Antibody swaps against a Flavobacteriaceae toxin

The target, a toxin from a Flavobacteriaceae bacterium, possibly one domain of it: MKLKLSQKTLYDLEAIYSYGEDKFGSKQSYEYLKSINEHFKIILENPNIGRNRNEIKIGLHSFPHRSHIIFYRVFKENNRIVSVLHGSRDYVNFLKK

The starting antibody Fv: VH: QVQLQESGPGLVKPSQTLSLTCTVSGGSINSFFGGWSWIRQPPGKGLEWIGVIAGKVLTYYSPSLKSRVSISWDTSKNQFSLKLSSVTPADTAVYYCARYDLIDDEDYKEYWGQGTMVTVSS VL: QSALTQPPSVSGTPGQSVTISCAGANNDIEGGDDVSWYQQLPGTAPKLMIYKVSKRPSGIPDRFSGSKSGNTASLTISGLQAEDEADYYCASLEGVNDWVFGTGTKLTVL

Backbone model:
């Protein structure tokens, strides 16, 4: 089983890091990203841990992590992280488009 | 131009920890979208990916090695490092460091060090 | 970690074309999208020849070409020259945690 990160996820993580660095400092921002990455590893080991989100896109799952939501899809041979969005955003519109 | 150079001991005894350092010049290791990898090649054999550090915090390791390997970086020295614990003669190889783009764009760049031979022998 | 399967060796004569195959297991090339090819001369680091299946980095001659069909990628070297004698590796480079190399092919120029 492989873990894949979309390019959207990489941009999301960069934005989360930059925001956290500005608001809370580099150490706090680093630890938060590290915690997100640990959840990616948990998803790899247990792909069904997240909530099914077929109402947004077929095969989509979501897993909350503190103030963000990790969105991913489960495939036969891999798990693909699609995005990491702040819980306050209108992520339904972003993800359907 | 980004350049990478491996350094570390050429001889390590079985059961010890292998430590290697990759020094980066002409570019910053503090690149969020770069993958900073270690790859090895046993004599007369193929290339084997060991692991990567990317996005300051994203560490991933080959499943066959993950129990013994760690990759870290030191941004103040513009270096990233490999530690491989409990080595055996099977870990004898040329070790390369490399940088590759995590972002799929048309101006893809990839840089490799020259490699350093590490022998594990009593 | 599974390796991509390559023939152990291929040979050709100067001026001919040779093709080196790279077969994935479980659709990892068909569904993956970034297959790379490396040339390795004795005692040197691998040199990137092809990326994204068929693209050449600056400075790589157009006699090196890549293609993919299903779960198999191919490197074709046309107008074979003596200096092309080397080991060749394919790699599947997708995501942050999955860099898989092929088993390697020794090209001999007769």
């Amino acid at each position: 089983m492989k873990l894949k990160l979309s390019q959207k996820t990489l941009y999301d993580l960069e934005a989360i890091y930059s925001y956290g660095e500005d608001k809370f400092g580099s150490k706090q921002s680093y630890e938060y990203l590290k915690s997100i990455n640990e959840h990616f590893k948990i998803i790899l080991e247990n792909p069904n841990i997240g909530r099914n989100r077929n109402e947004i896109k077929i095969g989509l799952h979501s897993f909350p992590h503190r103030s963000h939501i990790i969105f991913y899809r489960v495939f036969k041979e891999n798990n693909r992280i699609v995005s990491v969005l702040h819980g306050s955003r209108d992520y339904v519109n972003f993800l359907k488009k | 131009q980004v350049q990478l150079q491996e350094s570390g001991p050429g001889l390590v005894k079985p059961s010890q920890t292998l430590s290697l350092t990759c020094t980066v010049s002409g570019g910053s290791i503090n690149s969020f979208f770069g993958g900073w990898s270690w790859i090895r090649q046993p004599p007369g054999k193929g290339l084997e990916w060991i692991g990567v550090i990317a996005g300051k915090v994203l560490t991933y390791y080959s499943p066959s090695l993950k129990s013994r390997v760690s990759i870290s970086w030191d941004t103040s020295k513009n270096q990233f490092s490999l530690k491989l614990s409990s080595v055996t003669p099977a870990d004898t190889a040329v070790y390369y460091c490399a940088r590759y783009d995590l972002i799929d764009d048309e101006d893809y760049k990839e840089y490799w060090g020259q490699g350093t031979m590490v022998t594990v022998s009593s | 970690q599974s390796a991509l399967t390559q023939p152990p060796s291929v040979s050709g004569t100067p001026g001919q074309s040779v093709t080196i195959s790279c077969a994935g297991a479980n659709n990892d090339i068909e569904g993956g999208d970034d297959v790379s090819w490396y040339q390795q001369l004795p005692g040197t680091a691998p040199k990137l020849m092809i990326y994204k299946v068929s693209k050449r980095p600056s400075g790589i001659p157009d006699r090196f070409s890549g293609s993919k069909s299903g779960n198999t990628a191919s490197l074709t070297i046309s107008g074979l020259q003596a200096e092309d004698e080397a080991d060749y590796y394919c790699a599947s480079l997708e995501g942050v945690n999955d860099w898989v190399f092929g088993t390697g092919t020794k090209l001999t120029v007769l």

The site spans two target helices, carrying Gln7 to Tyr17 and Tyr30 to Leu44, and the strand from Lys2 to Leu5. The heavy chain mainly covers the helices, and the light chain meets the strand. Residues marked heavy or light are the antibody's, numbered sequentially along each chain; unmarked numbered residues are the target's. All structures and binding outcomes here are computed predictions, not assay results. Each candidate is compared with the template, the best design so far.

1. Heavy Ile103, against Gln7, Leu10 and Tyr11, changes to Leu, and light Val96, against Leu5, to Ile. Briefly: these swaps and predicted binding? They improve it, and both enter the template. Heavy Leu103 keeps the same partners, while light Ile96 adds packing and a backbone hydrogen bond with Leu3. Closer pairing with the strand may explain the gain.

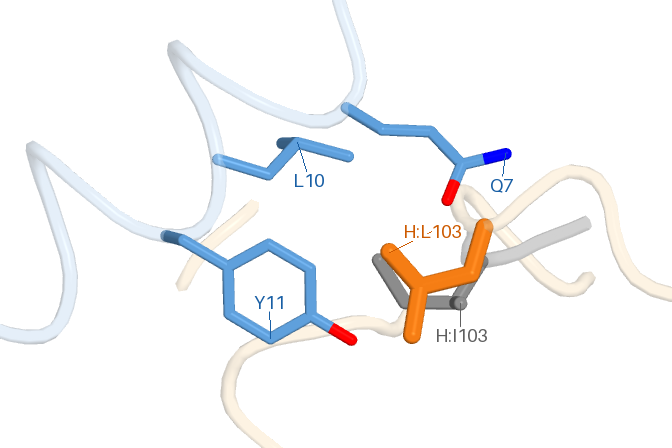
Heavy Ile103 to Leu beside Gln7, Leu10 and Tyr11, with the old side chain gray, the new one orange and target residues blue. Throughout, dashed lines are the polar contacts of just the one model drawn; the discussion ignores those that don't recur across predictions.

2. Suppose heavy Ile53 changes to Thr, heavy Leu102 to Arg and heavy Leu103 to Ile. The first has no steady contact, the second touches Leu10, and the third Gln7, Leu10 and Tyr11. Is a poorer binder predicted? Yes, far poorer. The antibody shifts, leaving heavy Arg102 on Gln7 and heavy Ile103 on Tyr11 alone. A charged side chain probably makes poor cover for nonpolar Leu10.

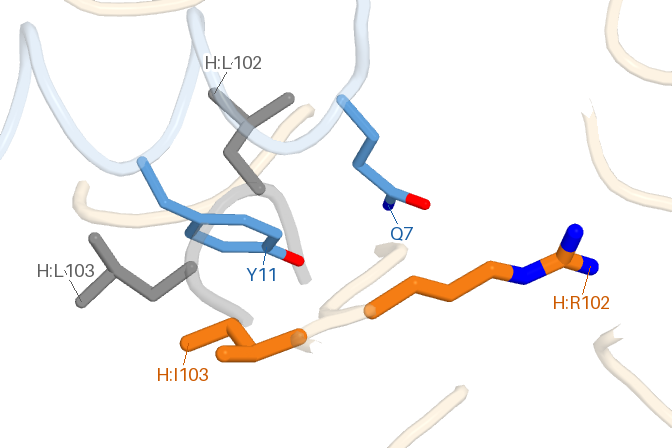
Heavy Leu103 to Ile and Leu102 to Arg near Gln7 and Tyr11, with the template overlaid on the new pose.

3. Heavy Phe32 packs against Leu13, Glu14, Tyr17 and Leu33, heavy Leu103 against Gln7, Leu10 and Tyr11, and heavy Asp104 bonds to Gln7 through its backbone. Say what changing them to Tyr, Gln and Ser, respectively, does to the modelled interaction. It loosens greatly. The pose moves, and heavy Tyr32 and Ser104 lack steady contact, though heavy Gln103 retains Gln7 and Tyr11. Added polarity likely suits these greasy helix surfaces badly.

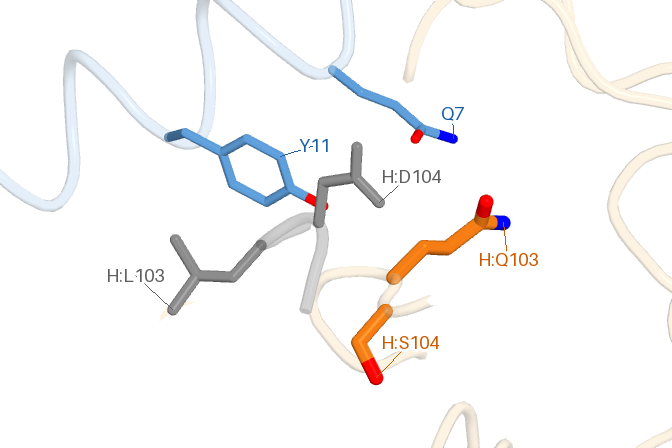
Heavy Leu103 to Gln and Asp104 to Ser near Gln7 and Tyr11, with the template overlaid on the new pose.

4. Heavy Leu58, touching Asn37 and Phe40, changes to Tyr. Heavy Tyr60, touching Leu3 and Lys41 and hydrogen-bonded to Asn37, changes to Pro. Briefly: the effect on predicted binding? It is severely impaired. No reliable placement emerges, so new contacts are unknown. Proline lacks the ring and hydroxyl of tyrosine and may also distort the loop.

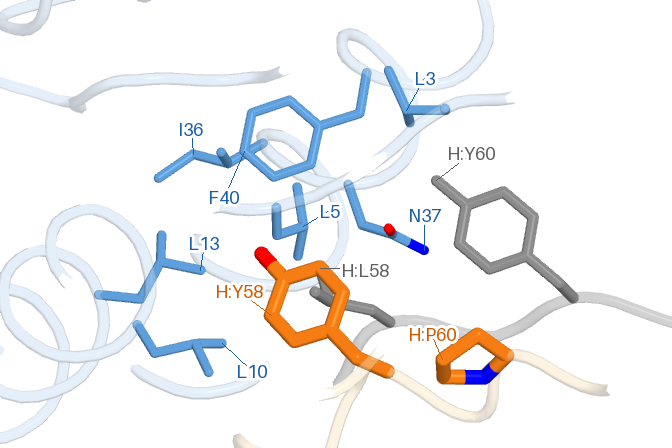
Heavy Leu58 to Tyr and Tyr60 to Pro among target residues including Leu3, Asn37 and Phe40.

5. Suppose heavy Thr59 changes to Tyr, heavy Tyr60 to Asp and heavy Asp104 to Ser. The first and last make backbone hydrogen bonds to Lys41 and Gln7, and the tyrosine spans Leu3, Asn37 and Lys41. Does predicted binding suffer? Yes, heavily. Heavy Tyr59 and Asp60 hold nothing steadily, heavy Ser104 only grazes Gln7, and light Ile96 loses Leu3. A short acid probably cannot replace a ring bridging strand and helix.

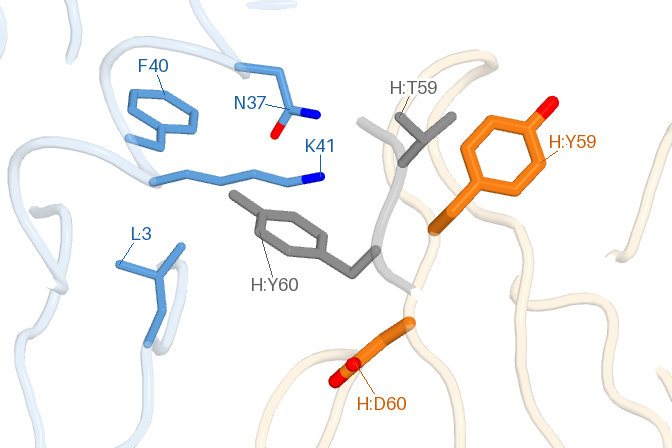
Heavy Tyr60 to Asp and Thr59 to Tyr beside Leu3, Asn37, Phe40 and Lys41.

6. Heavy Val57 rests on Tyr30 and Leu33, heavy Asp104 bonds to Gln7, and light Asp28 brushes Lys2. Say what changing both heavy residues to Leu and the light one to Ser does to the predicted interaction. It weakens sharply. The antibody finds no dependable pose, so contacts cannot reveal the cause.

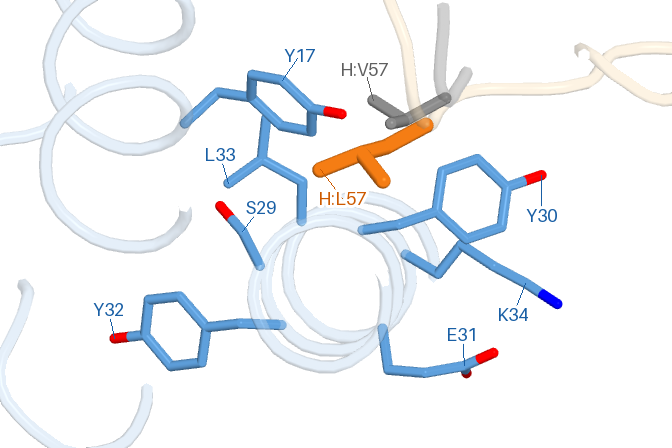
Heavy Val57 to Leu near Tyr30, Leu33 and Lys34, with the candidate overlaid on the template's pose.

7. The swaps are heavy Phe33 to Leu, heavy Leu103 to Ile and light Asp98 to Pro. Both heavy residues cover Leu10 and Tyr11, the first also reaching Glu14 and the second Gln7; the aspartate skims Lys2. Briefly: what happens to computed binding? It falls steeply. The heavy pair loses Glu14 and Gln7, and light Pro98 has no steady partner. Reduced coverage of this helix is a plausible cause.

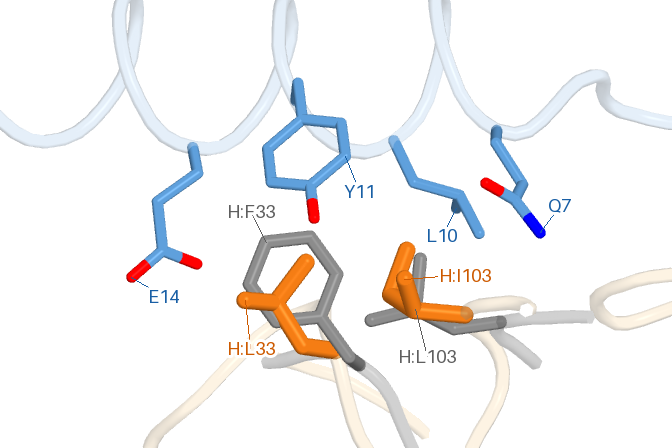
Heavy Leu103 to Ile and Phe33 to Leu beside Gln7, Leu10, Tyr11 and Glu14.

8. Suppose heavy Tyr60 changes to Phe, heavy Leu103 to Tyr and light Asp28 to Glu. They currently contact Leu3, Asn37 and Lys41; Gln7, Leu10 and Tyr11; and, faintly, Lys2. Is a poorer binder expected? Yes, much poorer. Heavy Phe60, lacking the hydroxyl, loses Asn37. Heavy Tyr103 merely grazes Gln7, and heavy Asp104 loses its bond there. Either the missing hydroxyl or the added bulk could be responsible.

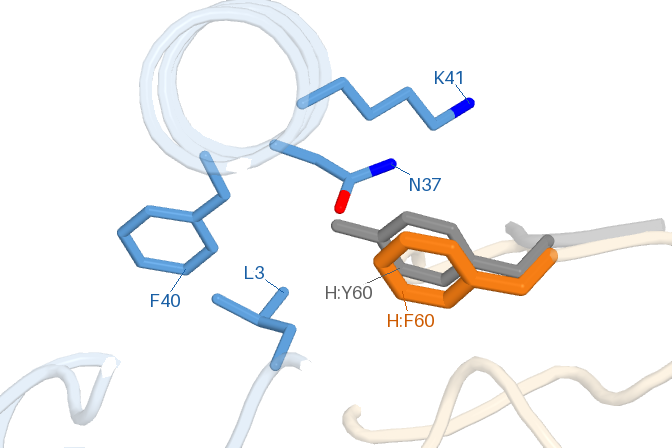
Heavy Tyr60 to Phe beside Leu3, Asn37, Phe40 and Lys41.

9. Heavy Tyr100 and light Gly31 have no steady contacts, and light Gly95 skims Leu3 and Lys4. Say what changing them to Phe, Asp and Ser, respectively, does to the modelled interaction. It tightens, and all three join the template. Light Ser95 packs against Lys2, and light Asp33 gains a salt bridge to Lys4, though heavy Leu103 leaves Leu10. The other new residues make no steady contact, so any help from them is probably indirect.

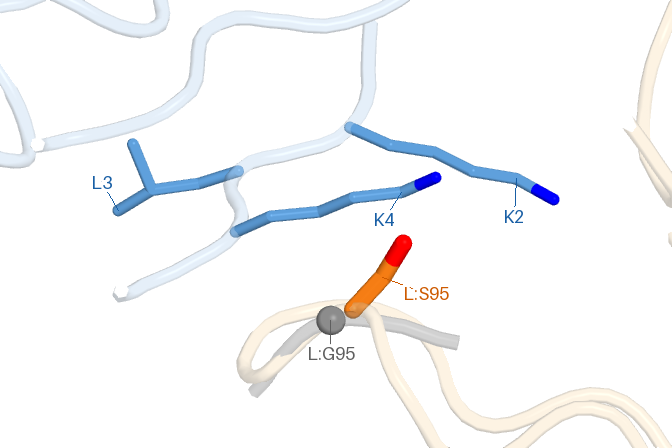
Light Gly95 to Ser beside Lys2, Leu3 and Lys4.

10. Heavy Lys56, lying against Tyr17, changes to Gly. Light Asp34 changes to Tyr and light Val53 to Asn, both without steady contacts beforehand. Briefly: these swaps and predicted binding? They impair it badly. None of the new residues engages the target, and the shifted pose strips heavy Phe32 from Leu13 and Leu33 and heavy Phe33 from Leu10. The contacts do not explain the shift.

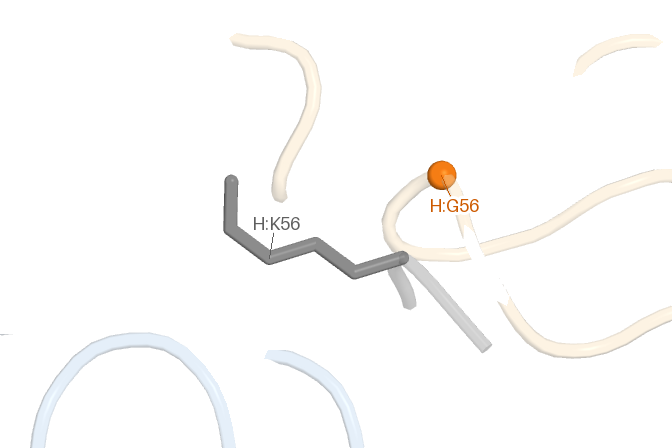
Heavy Lys56 to Gly, with the template overlaid on the new pose and no target residue close enough to draw.

11. Suppose heavy Leu103, now on Tyr11, returns to Ile, light Ile96, paired with Leu3, returns to Val, and light Ile29, without steady contact, changes to Val. Is the predicted binder poorer? Yes, by far. The pose slides, heavy Ile103 disengages, and light Val96 bonds to the backbone of Leu5 instead, packing against Gln7 and Leu10. Even conservative swaps can apparently upset the strand pairing.

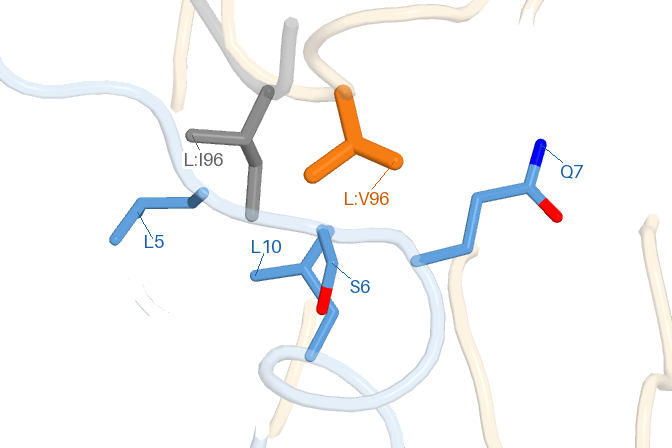
Light Ile96 to Val near Leu5, Gln7 and Leu10, with the template overlaid on the new pose.

12. Heavy Val57 touches Tyr30, Leu33 and Lys34, heavy Leu58 touches Leu13 and Asn37, and heavy Tyr60 spans Leu3, Asn37 and Lys41. Say what changing them to Leu, Val and Trp, respectively, does to the computed interaction. It loosens drastically. In a shifted pose, heavy Leu57 trades Lys34 for Tyr17, and heavy Val58 touches only Leu33. Heavy Trp60 still bonds to Asn37 and gains Leu5 and Phe40, but loses Lys41. Shape seems to matter beyond hydrophobicity here.

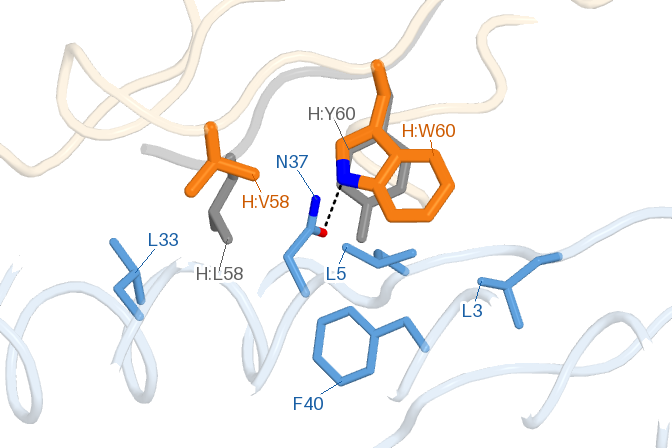
Heavy Tyr60 to Trp and Leu58 to Val near Leu3, Leu33, Asn37 and Phe40, with the template overlaid on the new pose.

13. Heavy Gly34, without steady contact, changes to Tyr; heavy Lys56, on Tyr17, to Gly; and light Glu94, brushing Lys4, to Asp. Briefly: the effect on predicted binding? It improves, and the template takes all three. Light Asp94 forms a salt bridge with Lys4, perhaps because the shorter acid sits better. Heavy Tyr34 has no steady partner and heavy Gly56 only grazes Tyr30, but heavy Val57 gains a backbone bond to Asn37 and heavy Leu58 reaches Phe40. The glycine also appears in candidate 10, so its companions evidently matter.

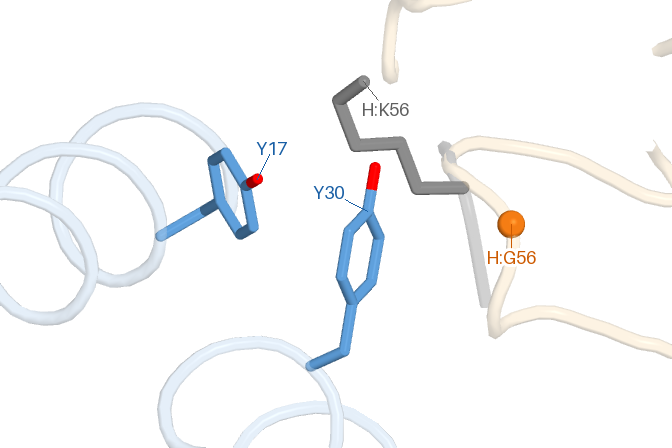
Heavy Lys56 to Gly near Tyr17 and Tyr30.

14. Suppose light Asp31 changes to Leu and light Asn97 to Trp. The aspartate now forms salt bridges with Lys4 and Arg80 and touches Phe75 and Asn78; the asparagine bonds to the backbone of Met1 and Leu3. Does predicted binding decline? Yes, steeply. Light Leu31 disengages, and light Trp97 touches only Leu5. Hydrophobic side chains likely cannot replace this polar network.

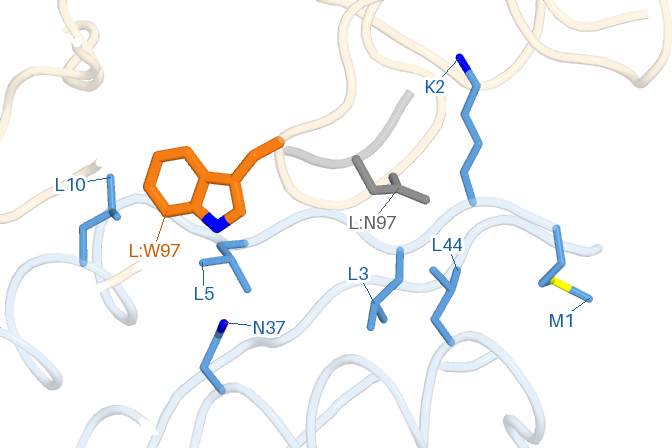
Light Asn97 to Trp among target residues including Met1, Lys2, Leu3 and Leu5.

15. Heavy Phe32 covers Leu13, Glu14, Tyr17 and Leu33, heavy Asp104 holds Gln7, and light Ser95 touches Lys2. Say what changing them to Asn, His and Tyr, respectively, does to the predicted interaction. It becomes far looser. The antibody moves, and heavy Asn32 and His104 only skim Glu14 and Gln7. Light Tyr95 gains Lys4, Leu5, Ser6 and a hydrogen bond to Arg80, which apparently cannot offset the lost helix packing.

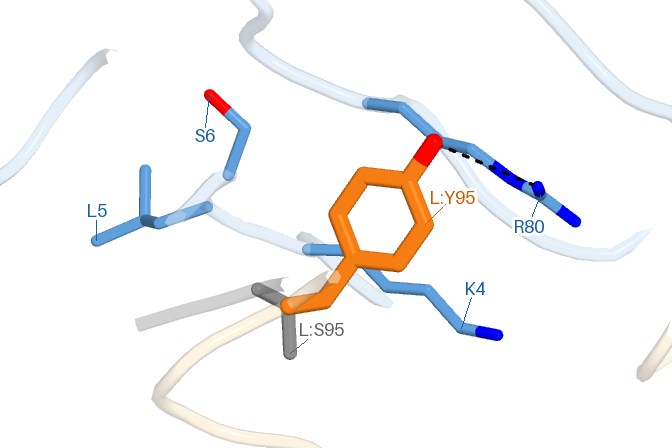
Light Ser95 to Tyr near Lys4, Leu5, Ser6 and Arg80, with the template overlaid on the new pose.

16. Light Asp28, brushing Phe75, Lys76 and Asn78, changes to Trp; light Ser95, on Lys2, to Leu; and light Ile96, against Leu3 and Leu5, to Tyr. Briefly: these swaps and modelled binding? They impair it greatly. Light Trp28 bonds to Lys2, and light Leu95 touches Leu5. Light Tyr96 reaches Asn37 and Phe40 but loses the backbone bond to Leu3, while heavy Tyr60 loses packing against Leu3 and Asn37. The two rings may compete for space.

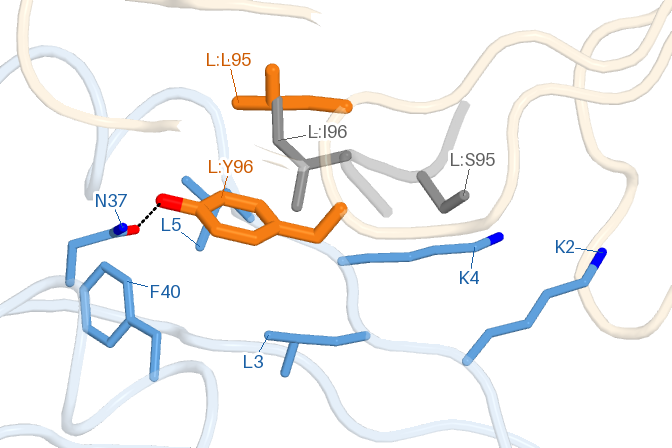
Light Ile96 to Tyr and Ser95 to Leu near Lys2, Leu3, Leu5, Asn37 and Phe40.

The best design is candidate 13, which includes the swaps from candidates 1 and 9. It has a confidently modelled interface and is predicted to bind far better than the start.

Its sequence: VH: QVQLQESGPGLVKPSQTLSLTCTVSGGSINSFFYGWSWIRQPPGKGLEWIGVIAGGVLTYYSPSLKSRVSISWDTSKNQFSLKLSSVTPADTAVYYCARFDLLDDEDYKEYWGQGTMVTVSS VL: QSALTQPPSVSGTPGQSVTISCAGANNDIEDGDDVSWYQQLPGTAPKLMIYKVSKRPSGIPDRFSGSKSGNTASLTISGLQAEDEADYYCASLDSINDWVFGTGTKLTVL

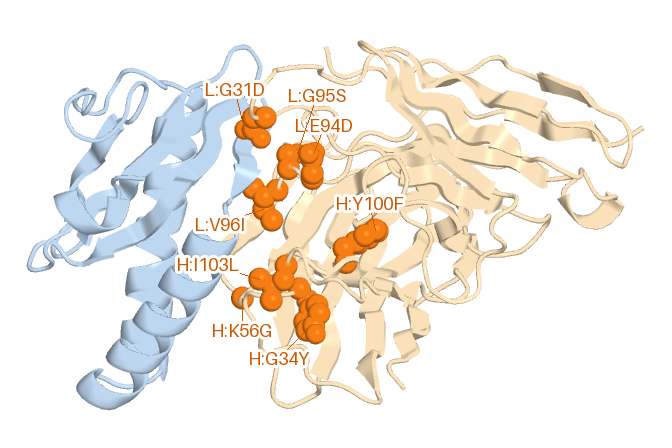
The final complex, with the target pale blue, the antibody pale orange and side chains differing from the start as orange spheres.

No swap is tested alone, so the preferences are inferences. On the helices, the predictions favor fitted hydrophobic side chains: heavy Phe32 over Leu13 and Leu33, heavy Phe33, Leu102 and Leu103 around Leu10 and Tyr11, and heavy Val57 and Leu58 along Tyr30 to Phe40. They also favor heavy Tyr60, with its ring on Leu3 and hydrogen bond to Asn37, and heavy Asp104 at Gln7.

At the strand, they favor small light Ser95, with light Ile96 and Asn97 bonding to the target backbone. Acidic light Glu30, Asp31, Asp33 and Asp94 complement the basic patch of Lys2, Lys4, Arg73 and Arg80. They disfavor polar replacements over the nonpolar helix faces, aromatic bulk at light 95 to 97, and new contacts that come at the cost of the established pose.